Engineer: A lone phenylalanine is the only aromatic residue at this site on a Peptidase S24/S26A/S26B/S26C domain-containing protein. Our binder is a nanobody, and both chains are numbered sequentially.

Target: MLSKTSTTCFGTSKAEAKSRGSARVERLSRIVVRIHGDSMWPTFRDGDQVEAVAGLLPELGDIVVAKHPWKSVHIVKRVKDIQPSGFFLEGDNPDPTGSEDSHNFGPIPASLIIAAIPN

Starting nanobody: QVQLVESGGGLVQAGGSLRLSCAASGRSVYSINMAWFRQAPGKEREFVAAVLYDGSLKYADSVKGRFTISRDNAKNTVFLQMNSLKPEDTAVYYCAASRRMYGLTSPEDFDYWGQGTQVTVSS

Computed backbone of the complex, before any changes:
């Protein structure tokens, strides 16, 4: 029975092409994401590189990499609410330059979530 | 974290029915994958049924047509309706949850587990 187990510490990322064994989270693909723009300021700044985990449904408060619902771009935002229709996303920056979030496009379905950044 | 509490187990004669409940807290059942597993004495824990975050359903071949999994978002609860029960269905039934988007038919794919509820089917 695995009821007492949660996410534990991990081995190398997929980007290094190494095999992994250990915690459940370590068996998920990891990607490196370069941050563009200021929408996640001060949490992330333009040009930051961060590691994210693919194939995991986000928790409330997680930061996610997602496909924009009708533009050919990726976005990085925080999950502020989880609704039956999807994940309500918002940037951390209270006054961003030219950024869209779920106030513009509504909650995002899980199918558009590419990866979550572990807290 | 997700906490899961099963109820509804008991003793039933072959051919009878039972409905199991799994009350979840800490996360909405529509935002996570929920499943039932069972373990008979001396056997490994085996997959029974799942309702995935997107509403899709999975069933083990041994229970198809007899068991129905469903969820009630308002009660934050998942149910397993078990009809046409057989002595072979005797087991401890566990509710489980997972944030993974794929796999989900092995106990190793699930991070959160209830304590289990006993189902005994007499011949």
């Amino acid at each position: 029975m695995l009821s007492k187990t949660s996410t534990t510490c991990f081995g190398t990322s997929k980007a290094e092409a190494k095999s992994r064994g250990s915690a459940r989270v370590e068996r998920l693909s990891r990607i490196v994401v370069r941050i563009h723009g200021d929408s996640m300021w001060p949490t992330f700044r333009d040009g930051d590189q961060v590691e994210a985990v693919a194939g995991l449904l986000p928790e409330l408060g997680d930061i996610v990499v997602a496909k924009h619902p009708w533009k050919s771009v990726h976005i990085v935002k925080r999950v502020k609410d989880i609704q039956p229709s999807g994940f309500f996303l918002e940037g951390d920056n209270p006054d961003p330059t030219g950024s869209e979030d779920s106030h513009n496009f509504g909650p995002i379905p899980a199918s558009l979530i590419i990866a979550a950044i572990p807290n | 974290q997700v906490q899961l509490v099963e109820s509804g187990g008991g003793l039933v004669q072959a051919g009878g029915s039972l409905r199991l409940s799994c009350a979840a807290s800490g996360r909405s059942v529509y935002s996570i994958n929920m499943a039932w597993f069972r373990q008979a004495p001396g056997k490994e824990r085996e997959f029974v049924a799942a309702v995935l975050y997107d509403g899709s359903l999975k069933y083990a071949d041994s229970v198809k047509g007899r068991f129905t999994i469903s969820r009630d978002n308002a009660k934050n609860t998942v149910f397993l309706q078990m009809n046409s029960l057989k002595p072979e269905d005797t087991a401890v039934y566990y509710c489980a949850a997972s944030r993974r988007m794929y796999g989900l038919t092995s106990p190793e794919d699930f991070d959160y587990w209830g304590q289990g509820t006993q189902v005994t089917v007499s011949s």

What surrounds that ring?

Analyst: The target's Phe87 belongs to a largely nonpolar patch with Ile82, Pro109 and Ala110. Nearby, a loop runs from Gly55 through Leu57 to the acidic Glu59. Every structure and outcome here is predicted by a model, not measured.

Engineer: What happens with Arg99Tyr and Pro107Tyr, in CDR3?

Analyst: Arg99 hydrogen-bonds to the target's Leu57 backbone and forms salt bridges with Glu59 and Asp62; Pro107 has no steady contact. Predicted binding is greatly reduced, with no reliable placement. Losing the charge may matter, but the swaps aren't separated.

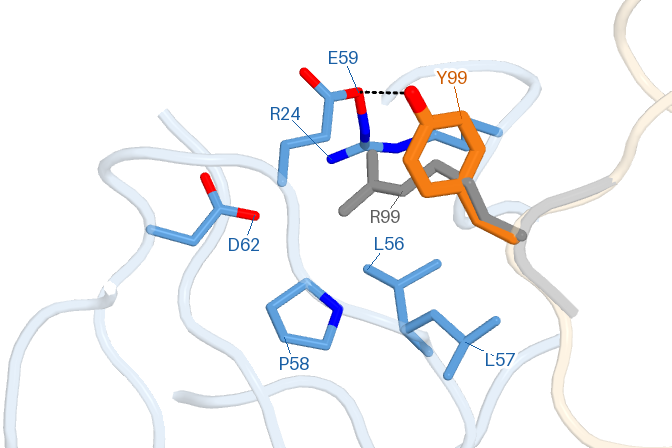
Arg99Tyr near target Leu57, Glu59 and Asp62, with the old side chain gray, the new one orange and target residues blue. Dashes in these pictures mark polar contacts in a single prediction; only those that persist from model to model count as bonds in the text.

Engineer: And Tyr102Ile with Phe110Gln, also in CDR3?

Analyst: Tyr102 grazes the target's Leu28 and Gly55, while Phe110 makes no lasting contact. Predicted binding is essentially unchanged, so the start remains the running best. Neither replacement engages, though the binder's Arg100 meets target Leu28. Both rings seem dispensable.

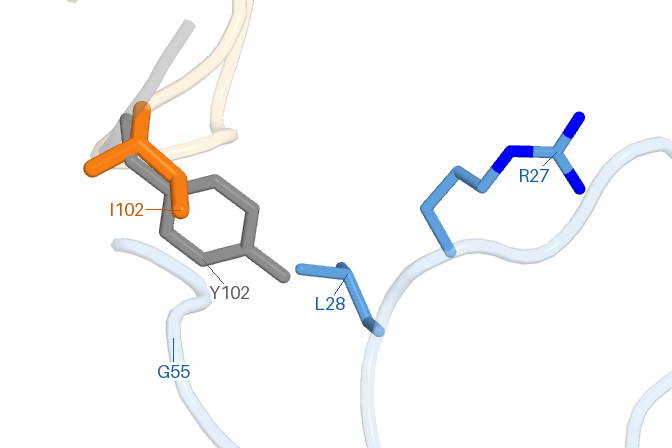
Tyr102Ile beside target Arg27, Leu28 and Gly55.

Engineer: What about Ser28Pro in CDR1?

Analyst: Ser28 has no stable hold on the target. The variant scores above the start and becomes the running best. Pro28 rests against target Ile82, and Arg100 against target Leu28. Proline probably adds a nonpolar contact while stiffening the loop.

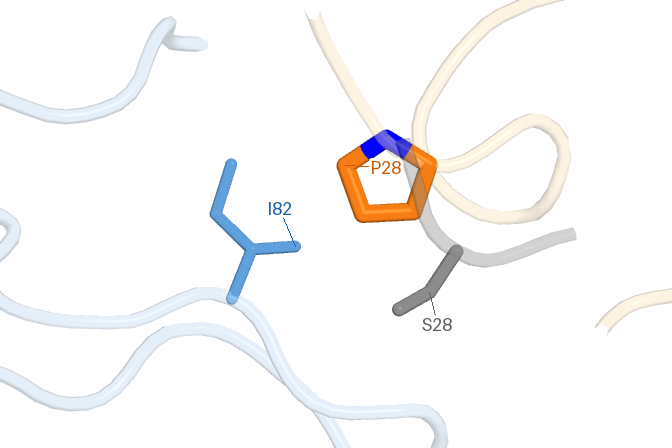
Ser28Pro beside target Ile82.

Engineer: How does Tyr102Asn fare?

Analyst: Tyr102 only brushes target Gly55. The variant scores level with the running best and isn't kept. Asn102 makes no steady contact; the binder's Arg100 and Asp111 engage target Arg24, without evident benefit.

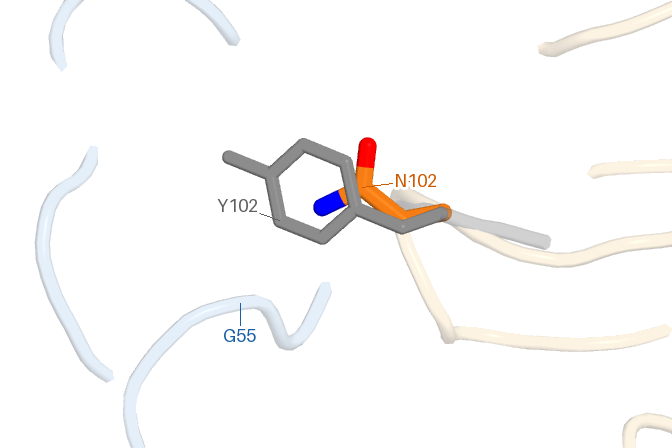
Tyr102Asn beside target Gly55.

Engineer: And Ser31Arg, in CDR1?

Analyst: Ser31 lightly touches the target's Leu57 and Ile82. This is a far poorer predicted binder, and no dependable complex emerges. A long, charged side chain plausibly suits this greasy patch badly.

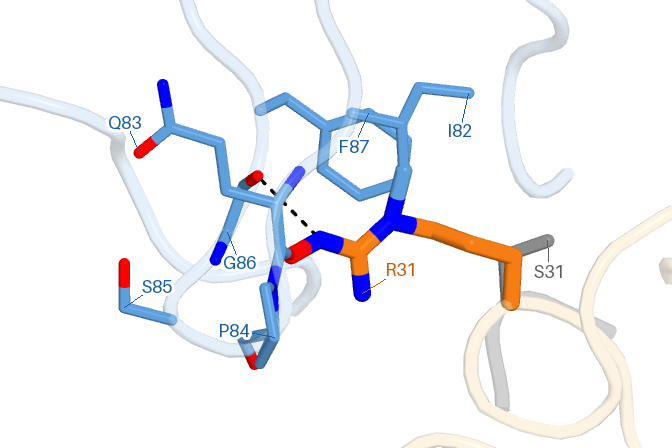
Ser31Arg with the target stretch from Ile82 to Phe87.

Engineer: What do Leu104Ser and Phe110Asp do in CDR3?

Analyst: Neither original residue is in steady contact with the target. The predicted effect is positive, and both swaps join the running best. The replacements make no steady contact either, so the interface doesn't explain the gain.

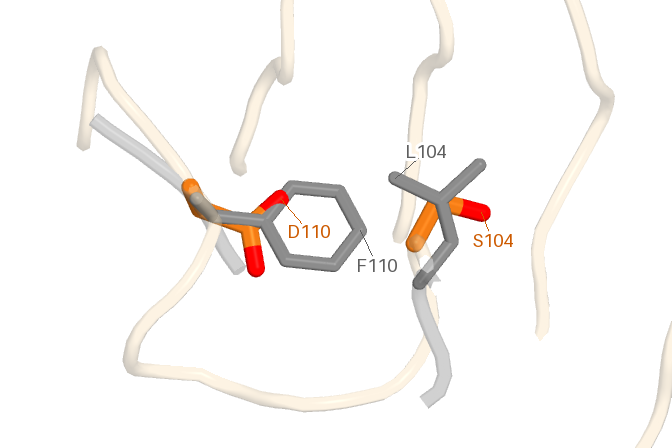
Leu104Ser and Phe110Asp, with the old binder overlaid on the new pose and no target residue close enough to draw.

Engineer: How about Ser31Trp with Tyr53Phe?

Analyst: Ser31 skims the target's Leu57, Ile82 and Phe87; Tyr53, in CDR2, lies against its Leu57 and Ala110. Predicted binding is improved, and both are carried forward. Trp31 covers target Ile82, Gly86, Phe87, Pro109 and Ala110, and hydrogen-bonds to the Gln83 and Pro84 backbone. Phe53 keeps the tyrosine's partners, while the binder's Arg27 and Tyr112 gain contacts with target Glu59. The broad indole looks the likelier contributor, though this trial can't separate the two.

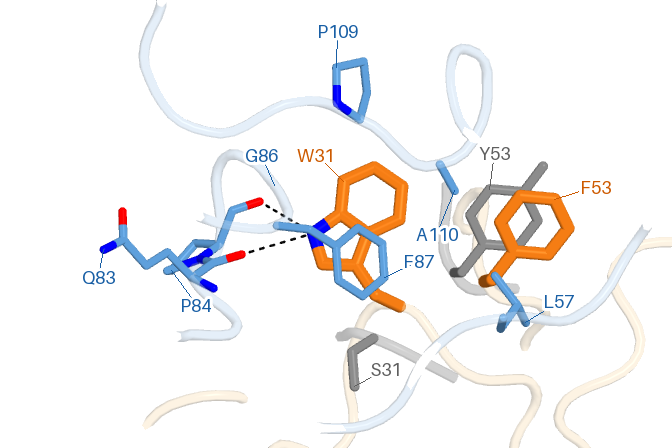
Ser31Trp and Tyr53Phe among target Leu57, Gln83, Pro84, Phe87, Pro109 and Ala110.

Engineer: What comes of Asn33Asp with Asp109Lys?

Analyst: Asn33, in CDR1, just reaches target Leu57; Asp109, in CDR3, has no regular partner. The pair scores far below the running best. Neither new residue holds the target, the binder shifts, and Tyr112 no longer leans on target Glu59. Altered charge may be responsible, but the contacts don't settle it.

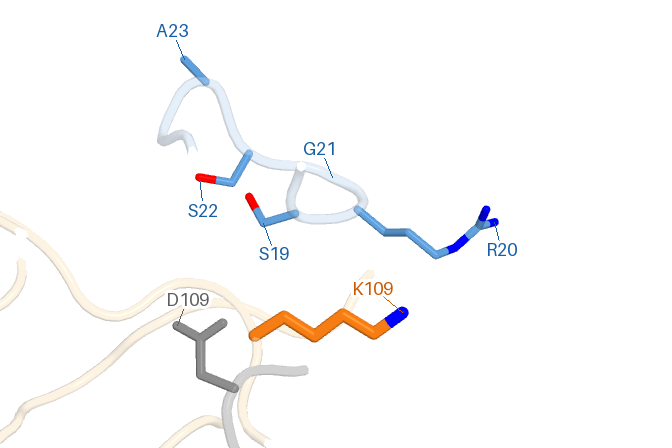
Asp109Lys near the target stretch from Ser19 to Ala23.

Engineer: And Ser98Phe with Tyr112Phe, around CDR3?

Analyst: Ser98 grazes target Leu57, and Tyr112 lies against target Glu59 and hydrogen-bonds to it. The predicted effect is strongly negative, leaving the binder's position uncertain. Crowding at 98 or the missing hydroxyl at 112 could each be responsible.

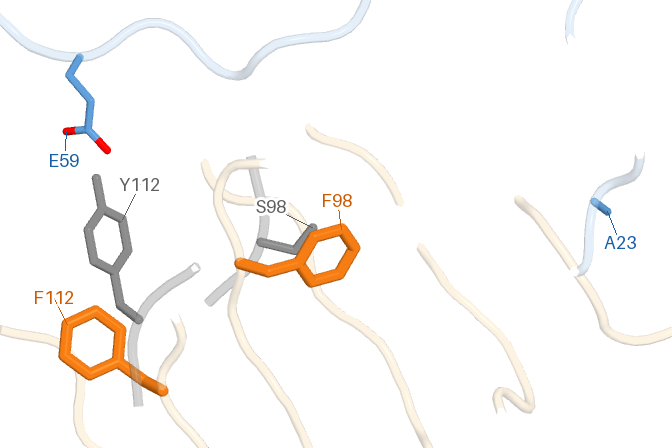
Ser98Phe and Tyr112Phe with target Ala23 and Glu59.

Engineer: What does Trp31Val do?

Analyst: Trp31 spans the target's Phe87 patch and bonds to the neighbouring backbone. Predicted binding is sharply reduced. Val31 reaches only target Ile82 and Phe87, the binder moves, and Tyr30 loses target Ile82. This single swap suggests that being nonpolar isn't enough: tryptophan's breadth and hydrogen bonding probably count too.

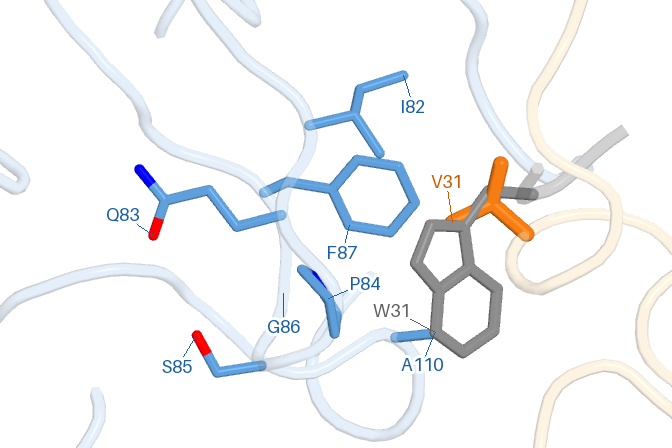
Trp31Val with target Ile82 to Phe87 and Ala110.

Engineer: And Phe53Arg with Arg100Leu?

Analyst: Phe53 sits on the target's Leu57 and Ala110, Arg100 on its Leu28. The result is a much poorer predicted binder. Arg53 trades target Ala110 for Phe87 and the Gln83 backbone, and Leu100 meets target Arg24. The binder shifts, with Pro28 and Tyr30 both losing contacts to target Ile82. The new contacts apparently don't make up for that.

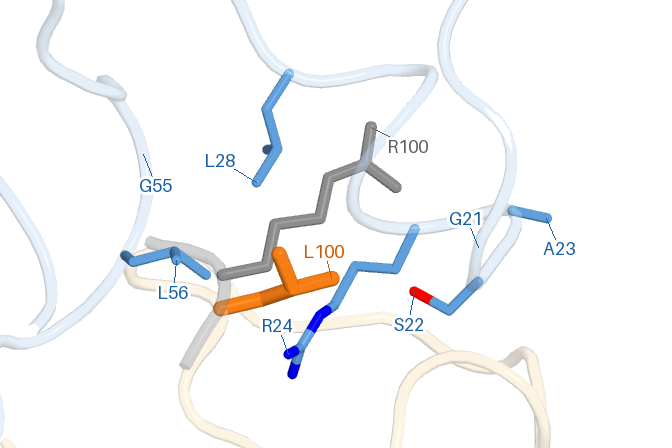
Arg100Leu near target Arg24, Leu28, Gly55 and Leu56.

Engineer: How do Tyr30His and Ser106Gln fare?

Analyst: Tyr30, in CDR1, lies along the target's Ile82, Gln83 and Pro84, hydrogen-bonding to the Ile82 backbone. Ser106, in CDR3, has no steady contact. The variant scores below the running best. His30 holds only target Pro84, Gln106 stays unengaged, and the shifted binder loses Arg27's salt bridge to target Glu59. The smaller ring may cover too little.

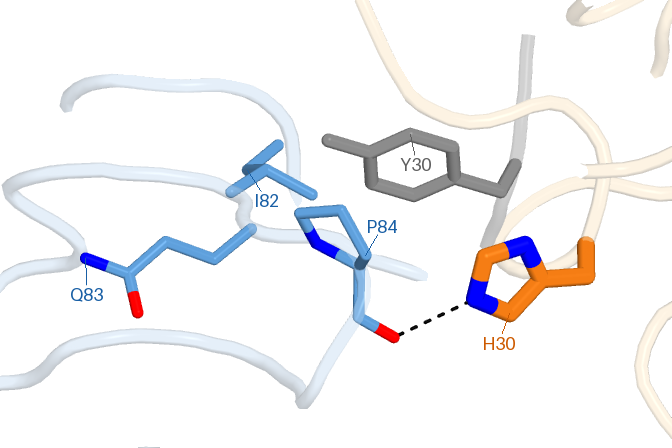
Tyr30His beside target Ile82, Gln83 and Pro84.

Engineer: What about Trp31Val together with Arg99Tyr?

Analyst: Trp31 fills the target's Phe87 patch, while Arg99 grips its Leu57 backbone and pairs with Asp62. Predicted binding falls steeply. Val31 again covers less, and the binder moves. Tyr99 keeps the main-chain bond to target Leu57 and hydrogen-bonds to Glu59, but the salt bridge is gone. Valine alone already causes a large drop, so tyrosine's share is unclear.

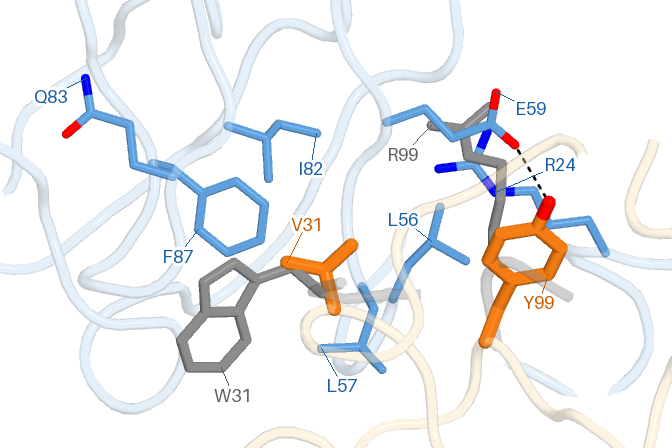
Trp31Val and Arg99Tyr with target Leu57, Glu59, Ile82 and Phe87.

Engineer: And Tyr30Trp with Phe53Asp?

Analyst: Tyr30 follows target Ile82 to Pro84, and Phe53 contacts target Leu57 and Ala110. The predicted effect is negative. Trp30 preserves the tyrosine's contacts and adds a bond to the target's Gln83 backbone, but Asp53 loses Ala110. A charge on that nonpolar surface is a plausible cost, though it isn't isolated.

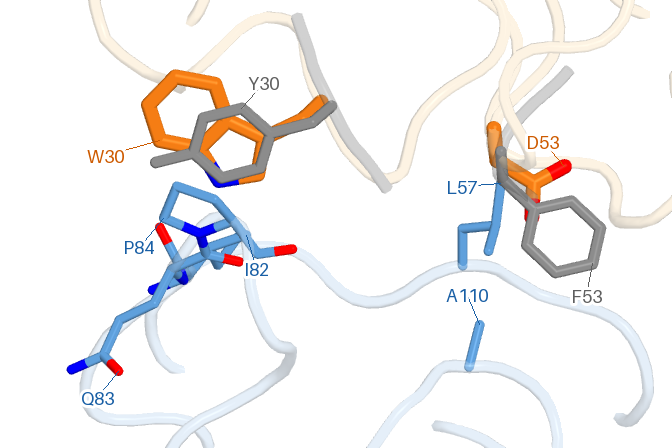
Tyr30Trp and Phe53Asp with target Leu57, Ile82, Gln83, Pro84 and Ala110.

Engineer: What happens with Tyr30Gln and Asp109Glu?

Analyst: Tyr30 supplies packing and that bond to the target's Ile82 backbone; Asp109 has no settled partner. This is a poorer predicted binder. Gln30 only hydrogen-bonds to the target's Pro84 backbone, Glu109 brushes target Val25 and Glu26, and Arg27 loses target Glu59. The missing ring may be the cause.

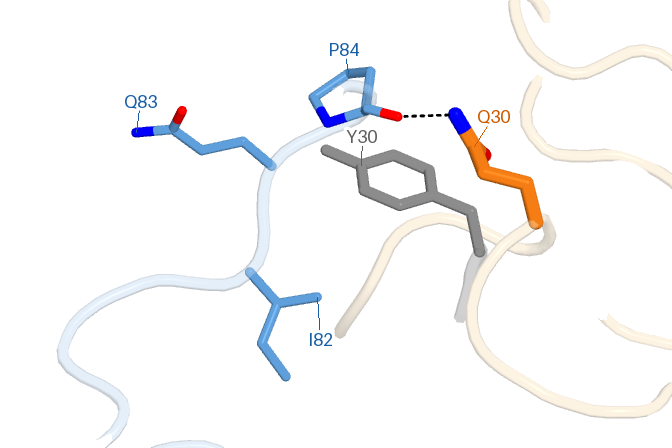
Tyr30Gln beside target Ile82, Gln83 and Pro84.

Engineer: And Asp109Val with Asp110Ser?

Analyst: Asp109 holds nothing steadily, and Asp110 grazes target Arg24. Predicted binding is about the same, so the running best stands. Neither replacement engages, while Arg100 gains a bond to the target's Glu26 backbone. These acids appear inessential.

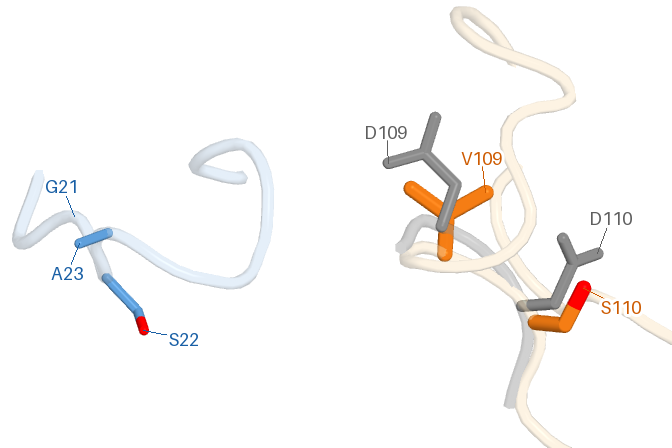
Asp109Val and Asp110Ser near target Gly21, Ser22 and Ala23.

Engineer: How about Tyr30Leu with Ser104His?

Analyst: Tyr30 contacts the target's Ile82, Gln83 and Pro84; Ser104 has no lasting contact. Predicted binding is reduced. Leu30 keeps target Gln83 and Pro84 but loses Ile82, His104 stays unengaged, and the binder's Met101 leaves target Leu56. Losing the hold on Ile82 probably contributes.

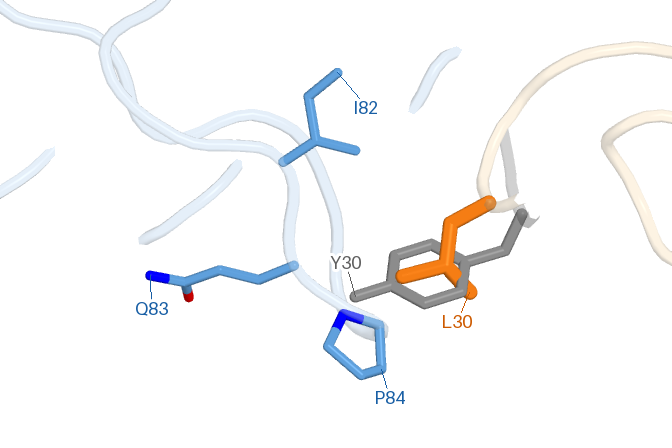
Tyr30Leu beside target Ile82, Gln83 and Pro84.

Engineer: Which design comes out best overall?

Analyst: The one carrying Ser28Pro, Ser31Trp, Tyr53Phe, Leu104Ser and Phe110Asp. It is a far better predicted binder than the start, with a confidently modelled interface.

Final nanobody: QVQLVESGGGLVQAGGSLRLSCAASGRPVYWINMAWFRQAPGKEREFVAAVLFDGSLKYADSVKGRFTISRDNAKNTVFLQMNSLKPEDTAVYYCAASRRMYGSTSPEDDDYWGQGTQVTVSS

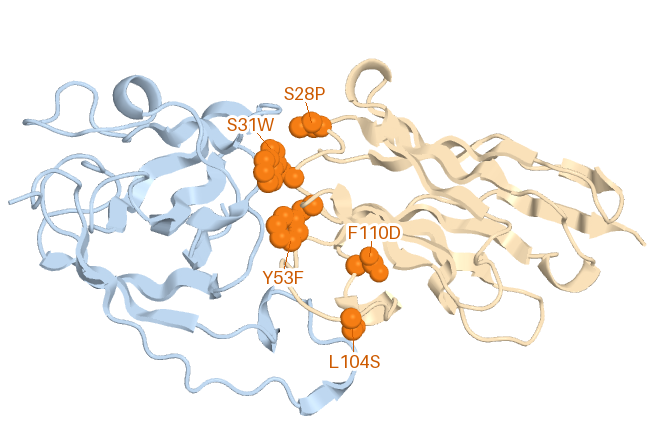
The whole final complex, with the target pale blue, the binder pale orange and side chains that differ from the start as orange spheres.

Engineer: So what does this target want from a binder?

Analyst: The predictions favor tryptophan at binder position 31 over the target's Phe87 patch, and proline at 28 against its Ile82. Both are supported by single swaps. On evidence from paired swaps, they also favor tyrosine at 30 along target Ile82 to Pro84, and an uncharged ring at 53 on target Leu57 and Ala110.

Along the target's Gly55 loop, the best model uses main-chain bonds from Arg99 and Met101. Arg99 pairs with target Asp62, while Arg27 and Tyr112 hold target Glu59. Binder positions 102, 109 and 110 accept some substitutions.

The predictions argue against arginine or valine at 31 and, less certainly, against charge at 53, smaller residues at 30 and replacing Arg99. They also disfavor the pairs Asn33Asp with Asp109Lys and Ser98Phe with Tyr112Phe.